The target is a bacterial transcriptional regulator of the AsnC family.

Target sequence: MFNIDETDRKILNRLKVDGRASITTLAGALGLARGTVQSRLTQLIENRAIKRFTVELNSIETDEMVRAVMMIEVRGNTANSVQRALQRMPEITSLHRTCGVWDLVIELETISLYNFDGVLARIRELPGVSNSETCPLLRRIS

Its binding site spans a helix running through Leu113 to Glu125, strands carrying Val66 and Ser130 to Pro136, and loops bearing Glu64, Leu138 and Arg139. We begin with a 63-residue minibinder that meets this surface mainly through two helices.

Starting design: HNNYSDQEIMLIIYMAVLRYLRRRRRRLGLGGRSRRRQIRRDRQVRLQVIPLLEQIVEQRRQQ

A model of the two together, with the target as the first chain:
Amino acid sequence: MFNIDETDRKILNRLKVDGRASITTLAGALGLARGTVQSRLTQLIENRAIKRFTVELNSIETDEMVRAVMMIEVRGNTANSVQRALQRMPEITSLHRTCGVWDLVIELETISLYNFDGVLARIRELPGVSNSETCPLLRRIS
Amino acid sequence: HNNYSDQEIMLIIYMAVLRYLRRRRRRLGLGGRSRRRQIRRDRQVRLQVIPLLEQIVEQRRQQ
């Protein structure tokens, strides 16, 4: 059982800004002993409170990718089967259920326009998909 | 600046083609086999347009 207390949150908030902060830096910034920070960080990783460390790239490095948001309406009780099919597609970088007119919202990232068109066709052909709307993402503003 | 990159222009044109074909197909009011056949024909149009768009972007990148 993992519980995130105030000390853990302070460590996590610092790591959100600087994922490469050393144990010494974290300890000094938070007024904690280095052993405490090391133990807490180990527990946060082992308990999967921290999913992974990653990098945020400048948008220029990813300009050749085709990215989009797609809203999907499904018929009847097919949402689970459509969801499972979408989860197998590596081009889908996020998948959410929604409420309202649409049932699912996904983010797509594809290597080319050709790949993008194929992914859209494949999604629209899934049994149970009754409608969709695709919004390509142009230049990131912020 | 409000200039669109070549990639963005390609996406804008692709989406215009996609929306045009979807609207045209809906105006036809087809059902069943005829509708599925039109969906396949519309995709063939898009598959012909895609390499032209990609070629234009590649040519501009080389300049």

Every structure and outcome here is a computed prediction, not a laboratory measurement. Substitutions are always in the binder, and each variant is compared with the parent, the best design so far.

## Variant 1

Problem: Are glutamine 7 to alanine and leucine 47 to isoleucine likely to strengthen binding?

Solution: No, predicted binding is far weaker. In the first helix, Gln7 hydrogen-bonds to the backbone of target Glu64 and Met65, whereas alanine only grazes Glu64. In the second helix, Ile47 still meets target Tyr114. The lost hydrogen bonds are a plausible cause, though neither substitution is tested alone.

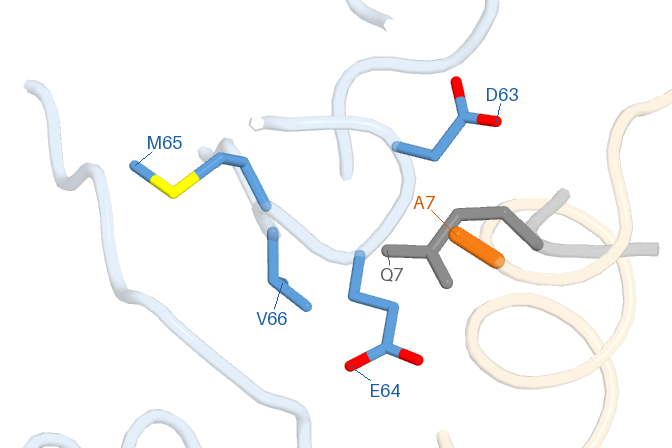
Glutamine 7 to alanine near target Glu64 and Met65, with the old side chain gray, the new one orange and target residues blue. These views use one predicted model apiece and draw its polar contacts as dashes; the description keeps to bonds found in a majority of the models.

## Variant 2

Problem: Is isoleucine 50 to phenylalanine bad news for binding?

Solution: Yes, modelled binding suffers. Ile50, in the second helix, rests against target Leu113, Tyr114 and Asp117. The ring loses Asp117, and binder Arg61 loses its salt bridge to target Glu64. Isoleucine's shape seems to fit better.

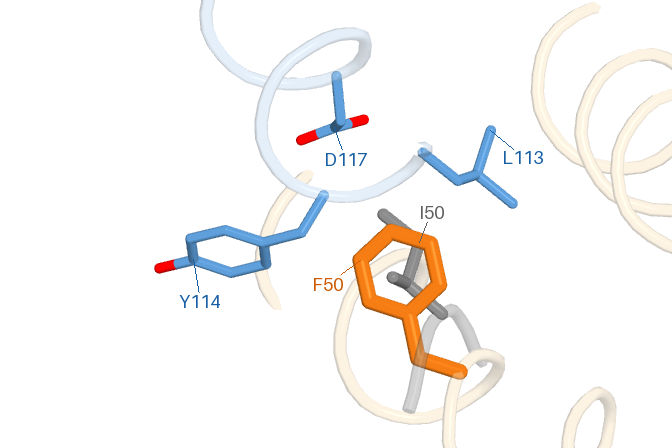
Isoleucine 50 to phenylalanine beside target Leu113, Tyr114 and Asp117.

## Variant 3

Problem: Would leucine 11 to phenylalanine with arginine 43 to serine mature affinity?

Solution: No, predicted affinity erodes sharply. In the first helix, Phe11 reaches more of the target's hydrophobic surface but leaves Leu138. In the second, Ser43 gives up arginine's salt bridge to target Asp117. Binder Gln7 also slips off Glu64. Broader packing apparently cannot offset these losses.

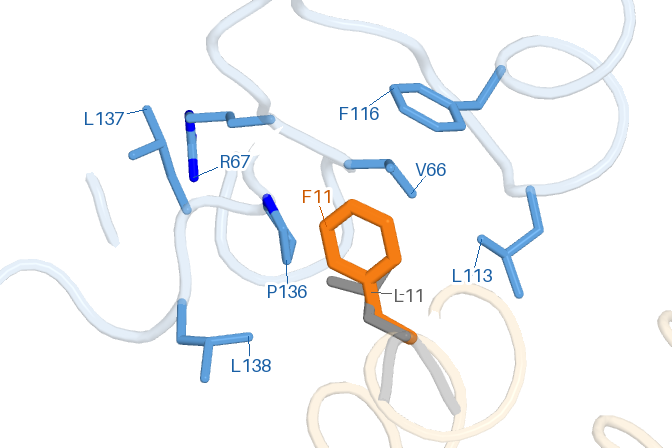
Leucine 11 to phenylalanine among target Val66, Leu113, Phe116, Pro136 and Leu138.

## Variant 4

Problem: Should methionine 10 to phenylalanine and leucine 11 to lysine strengthen binding?

Solution: No, expected binding falls steeply, and the binder cannot be placed reliably. In the parent, Met10 touches target Leu113, and Leu11 touches Val66 and Leu138. Burying lysine's charge there is probably costly, though the new ring may also contribute.

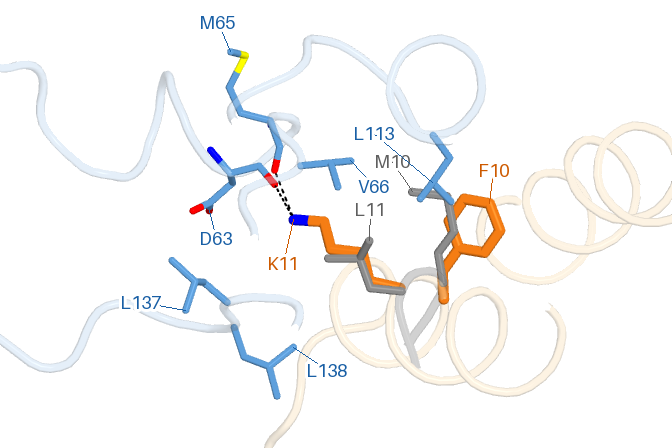
Methionine 10 to phenylalanine and leucine 11 to lysine near target Val66, Leu113 and Leu138.

## Variant 5

Problem: Do glutamate 8 to tryptophan and methionine 10 to valine spell trouble?

Solution: Yes, predicted binding declines. Trp8, in the first helix, keeps glutamate's packing against target Leu138 and Arg139 but drops its hydrogen bond to the Arg139 backbone. The shorter Val10 hardly reaches Leu113, and binder Gln7 loses Glu64. Either substitution could be responsible.

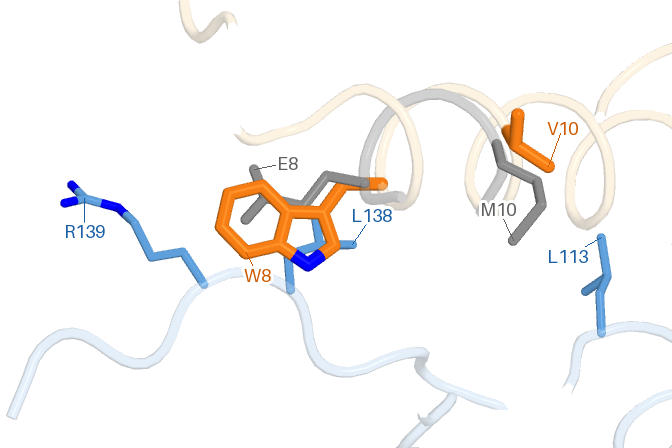
Glutamate 8 to tryptophan and methionine 10 to valine beside target Leu113, Leu138 and Arg139.

## Variant 6

Problem: Would isoleucine 50 to leucine with glutamate 54 to glutamine count as affinity maturation?

Solution: No, computed affinity drops greatly. Leu50 loses target Asp117, and Gln54, a turn further along, loses glutamate's faint contact with Ser112 to Tyr114. Binder Arg22 and Arg61 lose salt bridges too, suggesting that these conservative changes disturb the wider interface.

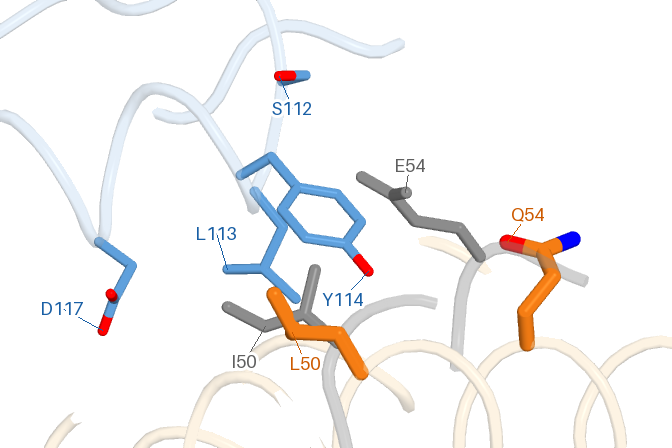
Isoleucine 50 to leucine and glutamate 54 to glutamine near target Ser112, Leu113, Tyr114 and Asp117.

## Variant 7

Problem: Are leucine 11 to tryptophan and isoleucine 50 to methionine likely to tighten binding?

Solution: No, they probably weaken it. Trp11 keeps target Val66 and Leu138 while adding Ala68, Leu113, Phe116 and Pro136. Met50, like the other replacements there, misses Asp117. Touching more surface does not guarantee a better design.

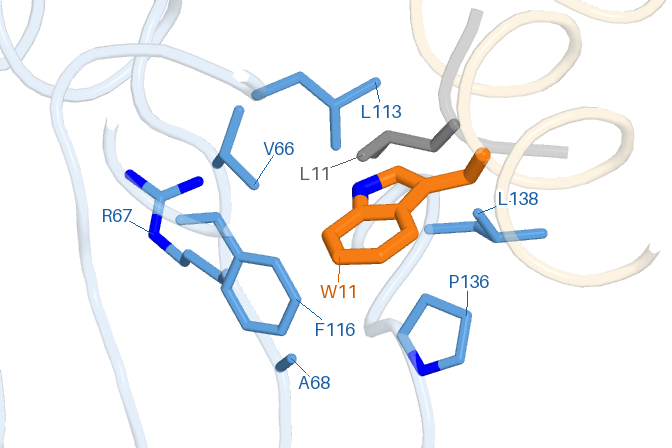
Leucine 11 to tryptophan among target Val66, Ala68, Leu113, Phe116, Pro136 and Leu138.

## Variant 8

Problem: Are arginine 22 to glutamine and isoleucine 39 to leucine bad news?

Solution: No, good news: predicted binding rises, and both enter the parent. Position 22, in the first helix, trades polar contacts with target Asn131, Ser132 and Glu133 for a hydrogen bond to Arg124. In the second helix, Leu39 leans on Arg124, where isoleucine made no lasting contact, and Arg40 gains a salt bridge to target Glu125. Neutral neighbours plausibly suit the positive Arg124.

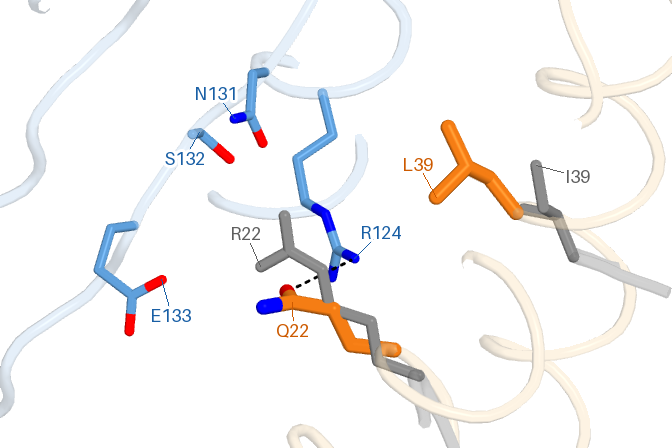
Arginine 22 to glutamine and isoleucine 39 to leucine near target Arg124 and Asn131 to Glu133.

## Variant 9

Problem: Would tyrosine 14 to arginine with glutamate 54 to glutamine mature affinity?

Solution: No, modelled affinity falls sharply, and no dependable bound arrangement emerges. Tyr14, in the first helix, lies against target Leu113 and Phe116 and hydrogen-bonds to Asp117, a combination arginine probably cannot reproduce. But this parent's Glu54 hydrogen-bonds to the backbone of Leu113 and Tyr114, so its replacement may matter too.

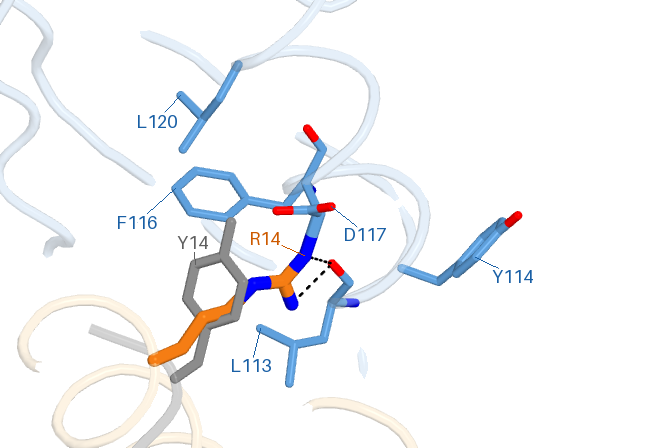
Tyrosine 14 to arginine beside target Leu113, Phe116 and Asp117.

## Variant 10

Problem: Is arginine 40 to glutamate likely to strengthen binding?

Solution: No, it probably weakens it. The salt bridge to target Glu125 disappears, and binder Gln22 and Arg26 lose hydrogen bonds. Repulsion between the glutamates is a reasonable explanation.

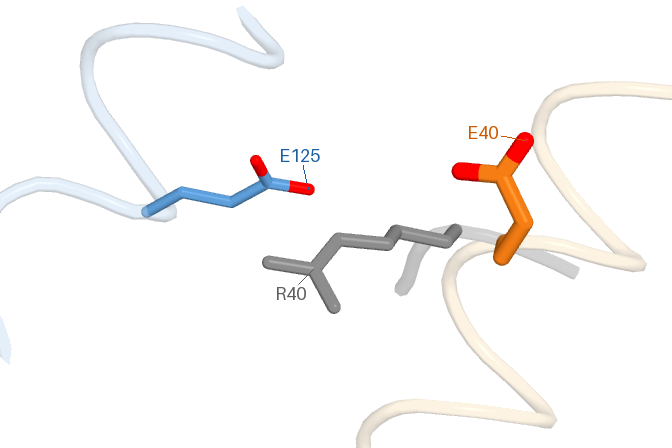
Arginine 40 to glutamate near target Glu125.

## Variant 11

Problem: Is returning glutamine 22 to arginine bad news?

Solution: Yes, expected binding suffers. Arg22 regains its salt bridge to target Glu133, but the hydrogen bond to Arg124 goes, as do binder Leu39's packing and Arg40's salt bridge. This isolates glutamine's value when Leu39 is present, perhaps because it keeps extra positive charge away from Arg124.

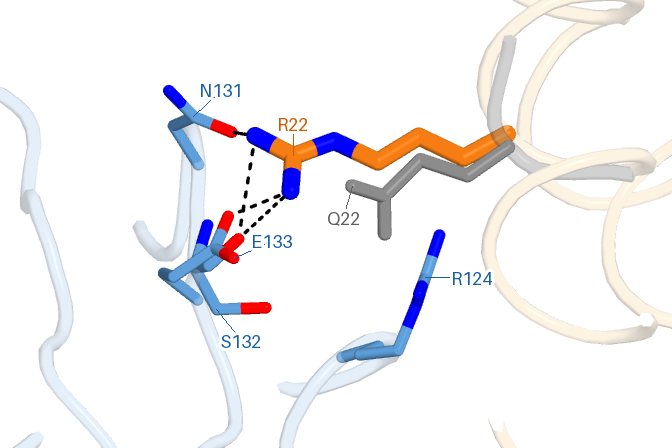
Glutamine 22 to arginine near target Arg124 and Glu133.

## Variant 12

Problem: Would glutamine 7 to glycine with leucine 18 to tryptophan be affinity-maturing?

Solution: No, predicted affinity erodes greatly. Gly7 loses the hydrogen bond to target Glu64 and may loosen the first helix. Further along, Trp18 presses on target Leu120 and Arg124, which leucine only brushes. Binder Gln22, Leu39 and Arg40 lose their contacts with Arg124 and Glu125, possibly through crowding.

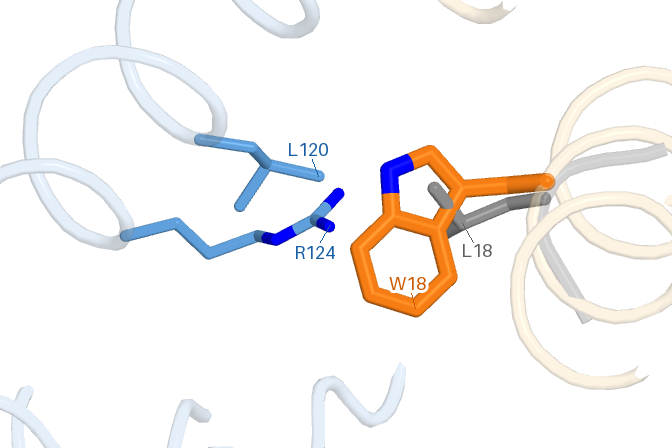
Leucine 18 to tryptophan beside target Leu120 and Arg124.

## Variant 13

Problem: Should arginine 35 to histidine strengthen binding?

Solution: No, computed binding weakens. From the second helix, Arg35 hydrogen-bonds to the backbone of target Arg124 and Val129. Histidine, probably too short, makes no lasting contact, and binder Gln22, Leu39 and Arg40 again lose their partners.

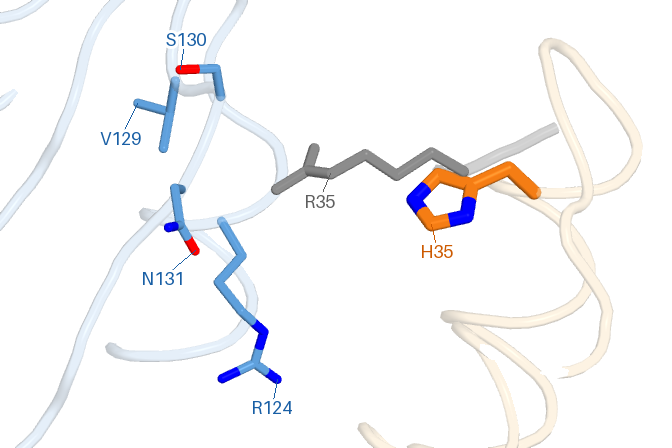
Arginine 35 to histidine near target Arg124 and Val129.

## Variant 14

Problem: Does leucine 11 to isoleucine spell trouble?

Solution: No, predicted binding improves, and Ile11 joins the parent. It keeps target Val66 and Leu138 and adds Pro136. The aromatic replacements also reach Pro136, but isoleucine does so without extra bulk or lost contacts elsewhere, which may explain the gain.

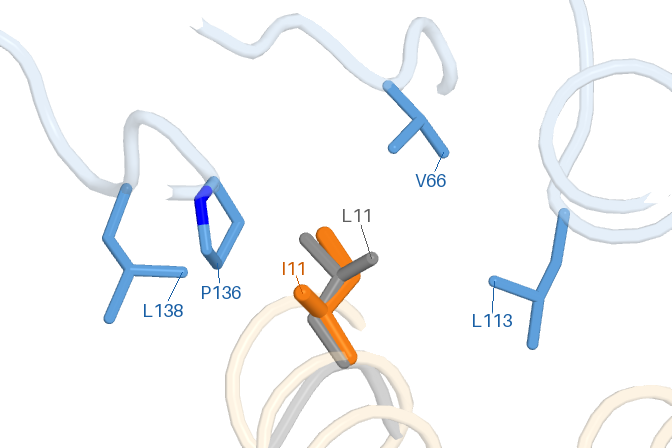
Leucine 11 to isoleucine among target Val66, Pro136 and Leu138.

## Variant 15

Problem: Would isoleucine 12 to methionine with leucine 18 to aspartate mature affinity?

Solution: Yes, modelled affinity rises, and both are carried forward. Met12, in the first helix, keeps contact with target Leu138, while Asp18 turns a glancing contact into a salt bridge with Arg124. Binder Met15 gains target Phe116, though Arg19 and Arg61 lose polar contacts. The new charge pair is an attractive explanation, but it is not tested alone.

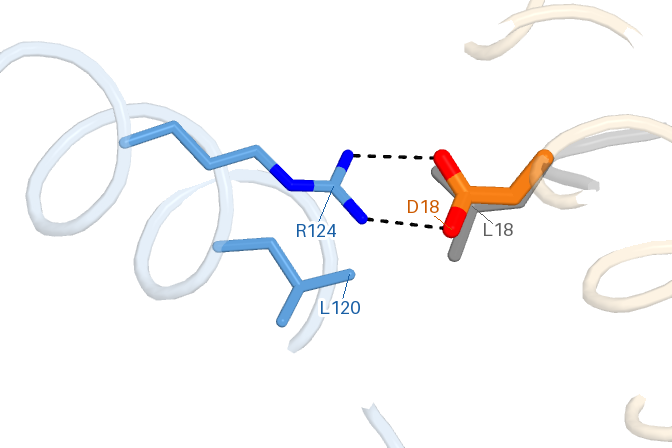
Leucine 18 to aspartate beside target Leu120 and Arg124.

## Variant 16

Problem: Is asparagine 2 to tyrosine likely to strengthen binding?

Solution: No, it is probably neutral, so the parent stays. In the N-terminal loop, Tyr2 stacks against and hydrogen-bonds to target Arg139, where asparagine has no steady partner. These contacts do not explain the unchanged outcome.

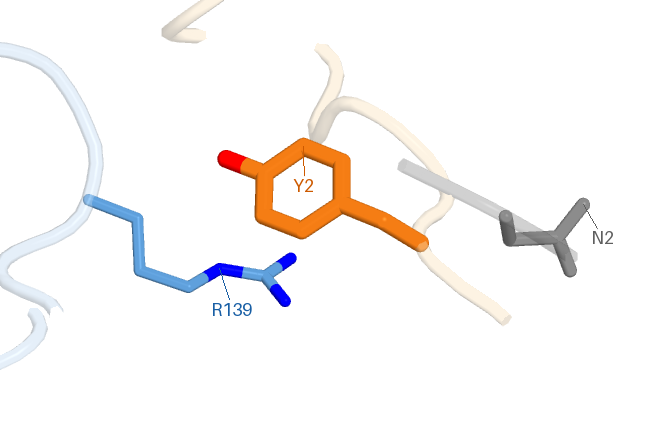
Asparagine 2 to tyrosine near target Arg139, with the old binder laid onto the new pose.

## What the target wants

The best design is variant 15, carrying Ile11, Met12, Asp18, Gln22 and Leu39. Its interface is modelled confidently, and its predicted binding is far better than the starting design's.

Final design: HNNYSDQEIMIMIYMAVDRYLQRRRRRLGLGGRSRRRQLRRDRQVRLQVIPLLEQIVEQRRQQ

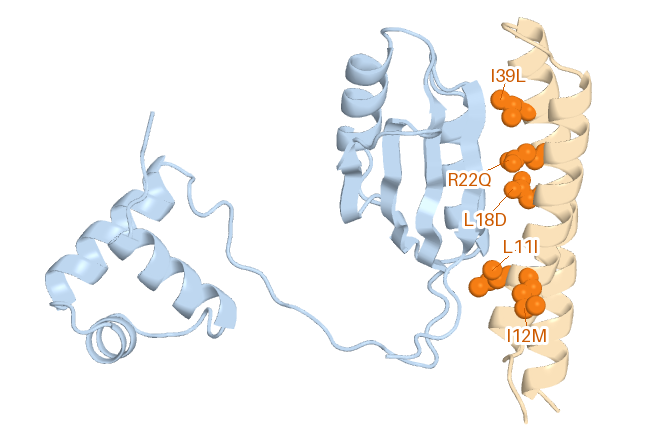
The final complex, with the target pale blue, the binder pale orange and side chains that differ from the start as orange spheres.

The predictions favor moderately sized hydrophobic side chains over the target's nonpolar surface: binder Ile11 against Val66, Pro136 and Leu138, and Ile50 against Leu113 and Asp117, supported by Met10, Met12 and Met15. Binder Tyr14 supplies both a ring and a hydrogen bond, while Gln7 and Glu8 hold the target's backbone at Glu64 and Arg139.

Around target Arg124, they favor acidic Asp18, neutral Gln22 and hydrophobic Leu39, with the long Arg35 reaching the backbone. The target's acids suit arginines: binder Arg40 for Glu125, and Arg43 and Arg46 for Asp117.

They argue against arginine at binder position 22, glutamate at 40, histidine at 35 and phenylalanine at 50. Paired substitutions also suggest, less certainly, avoiding bulk or charge at 11, tiny residues at 7, arginine at 14 and glutamine at 54.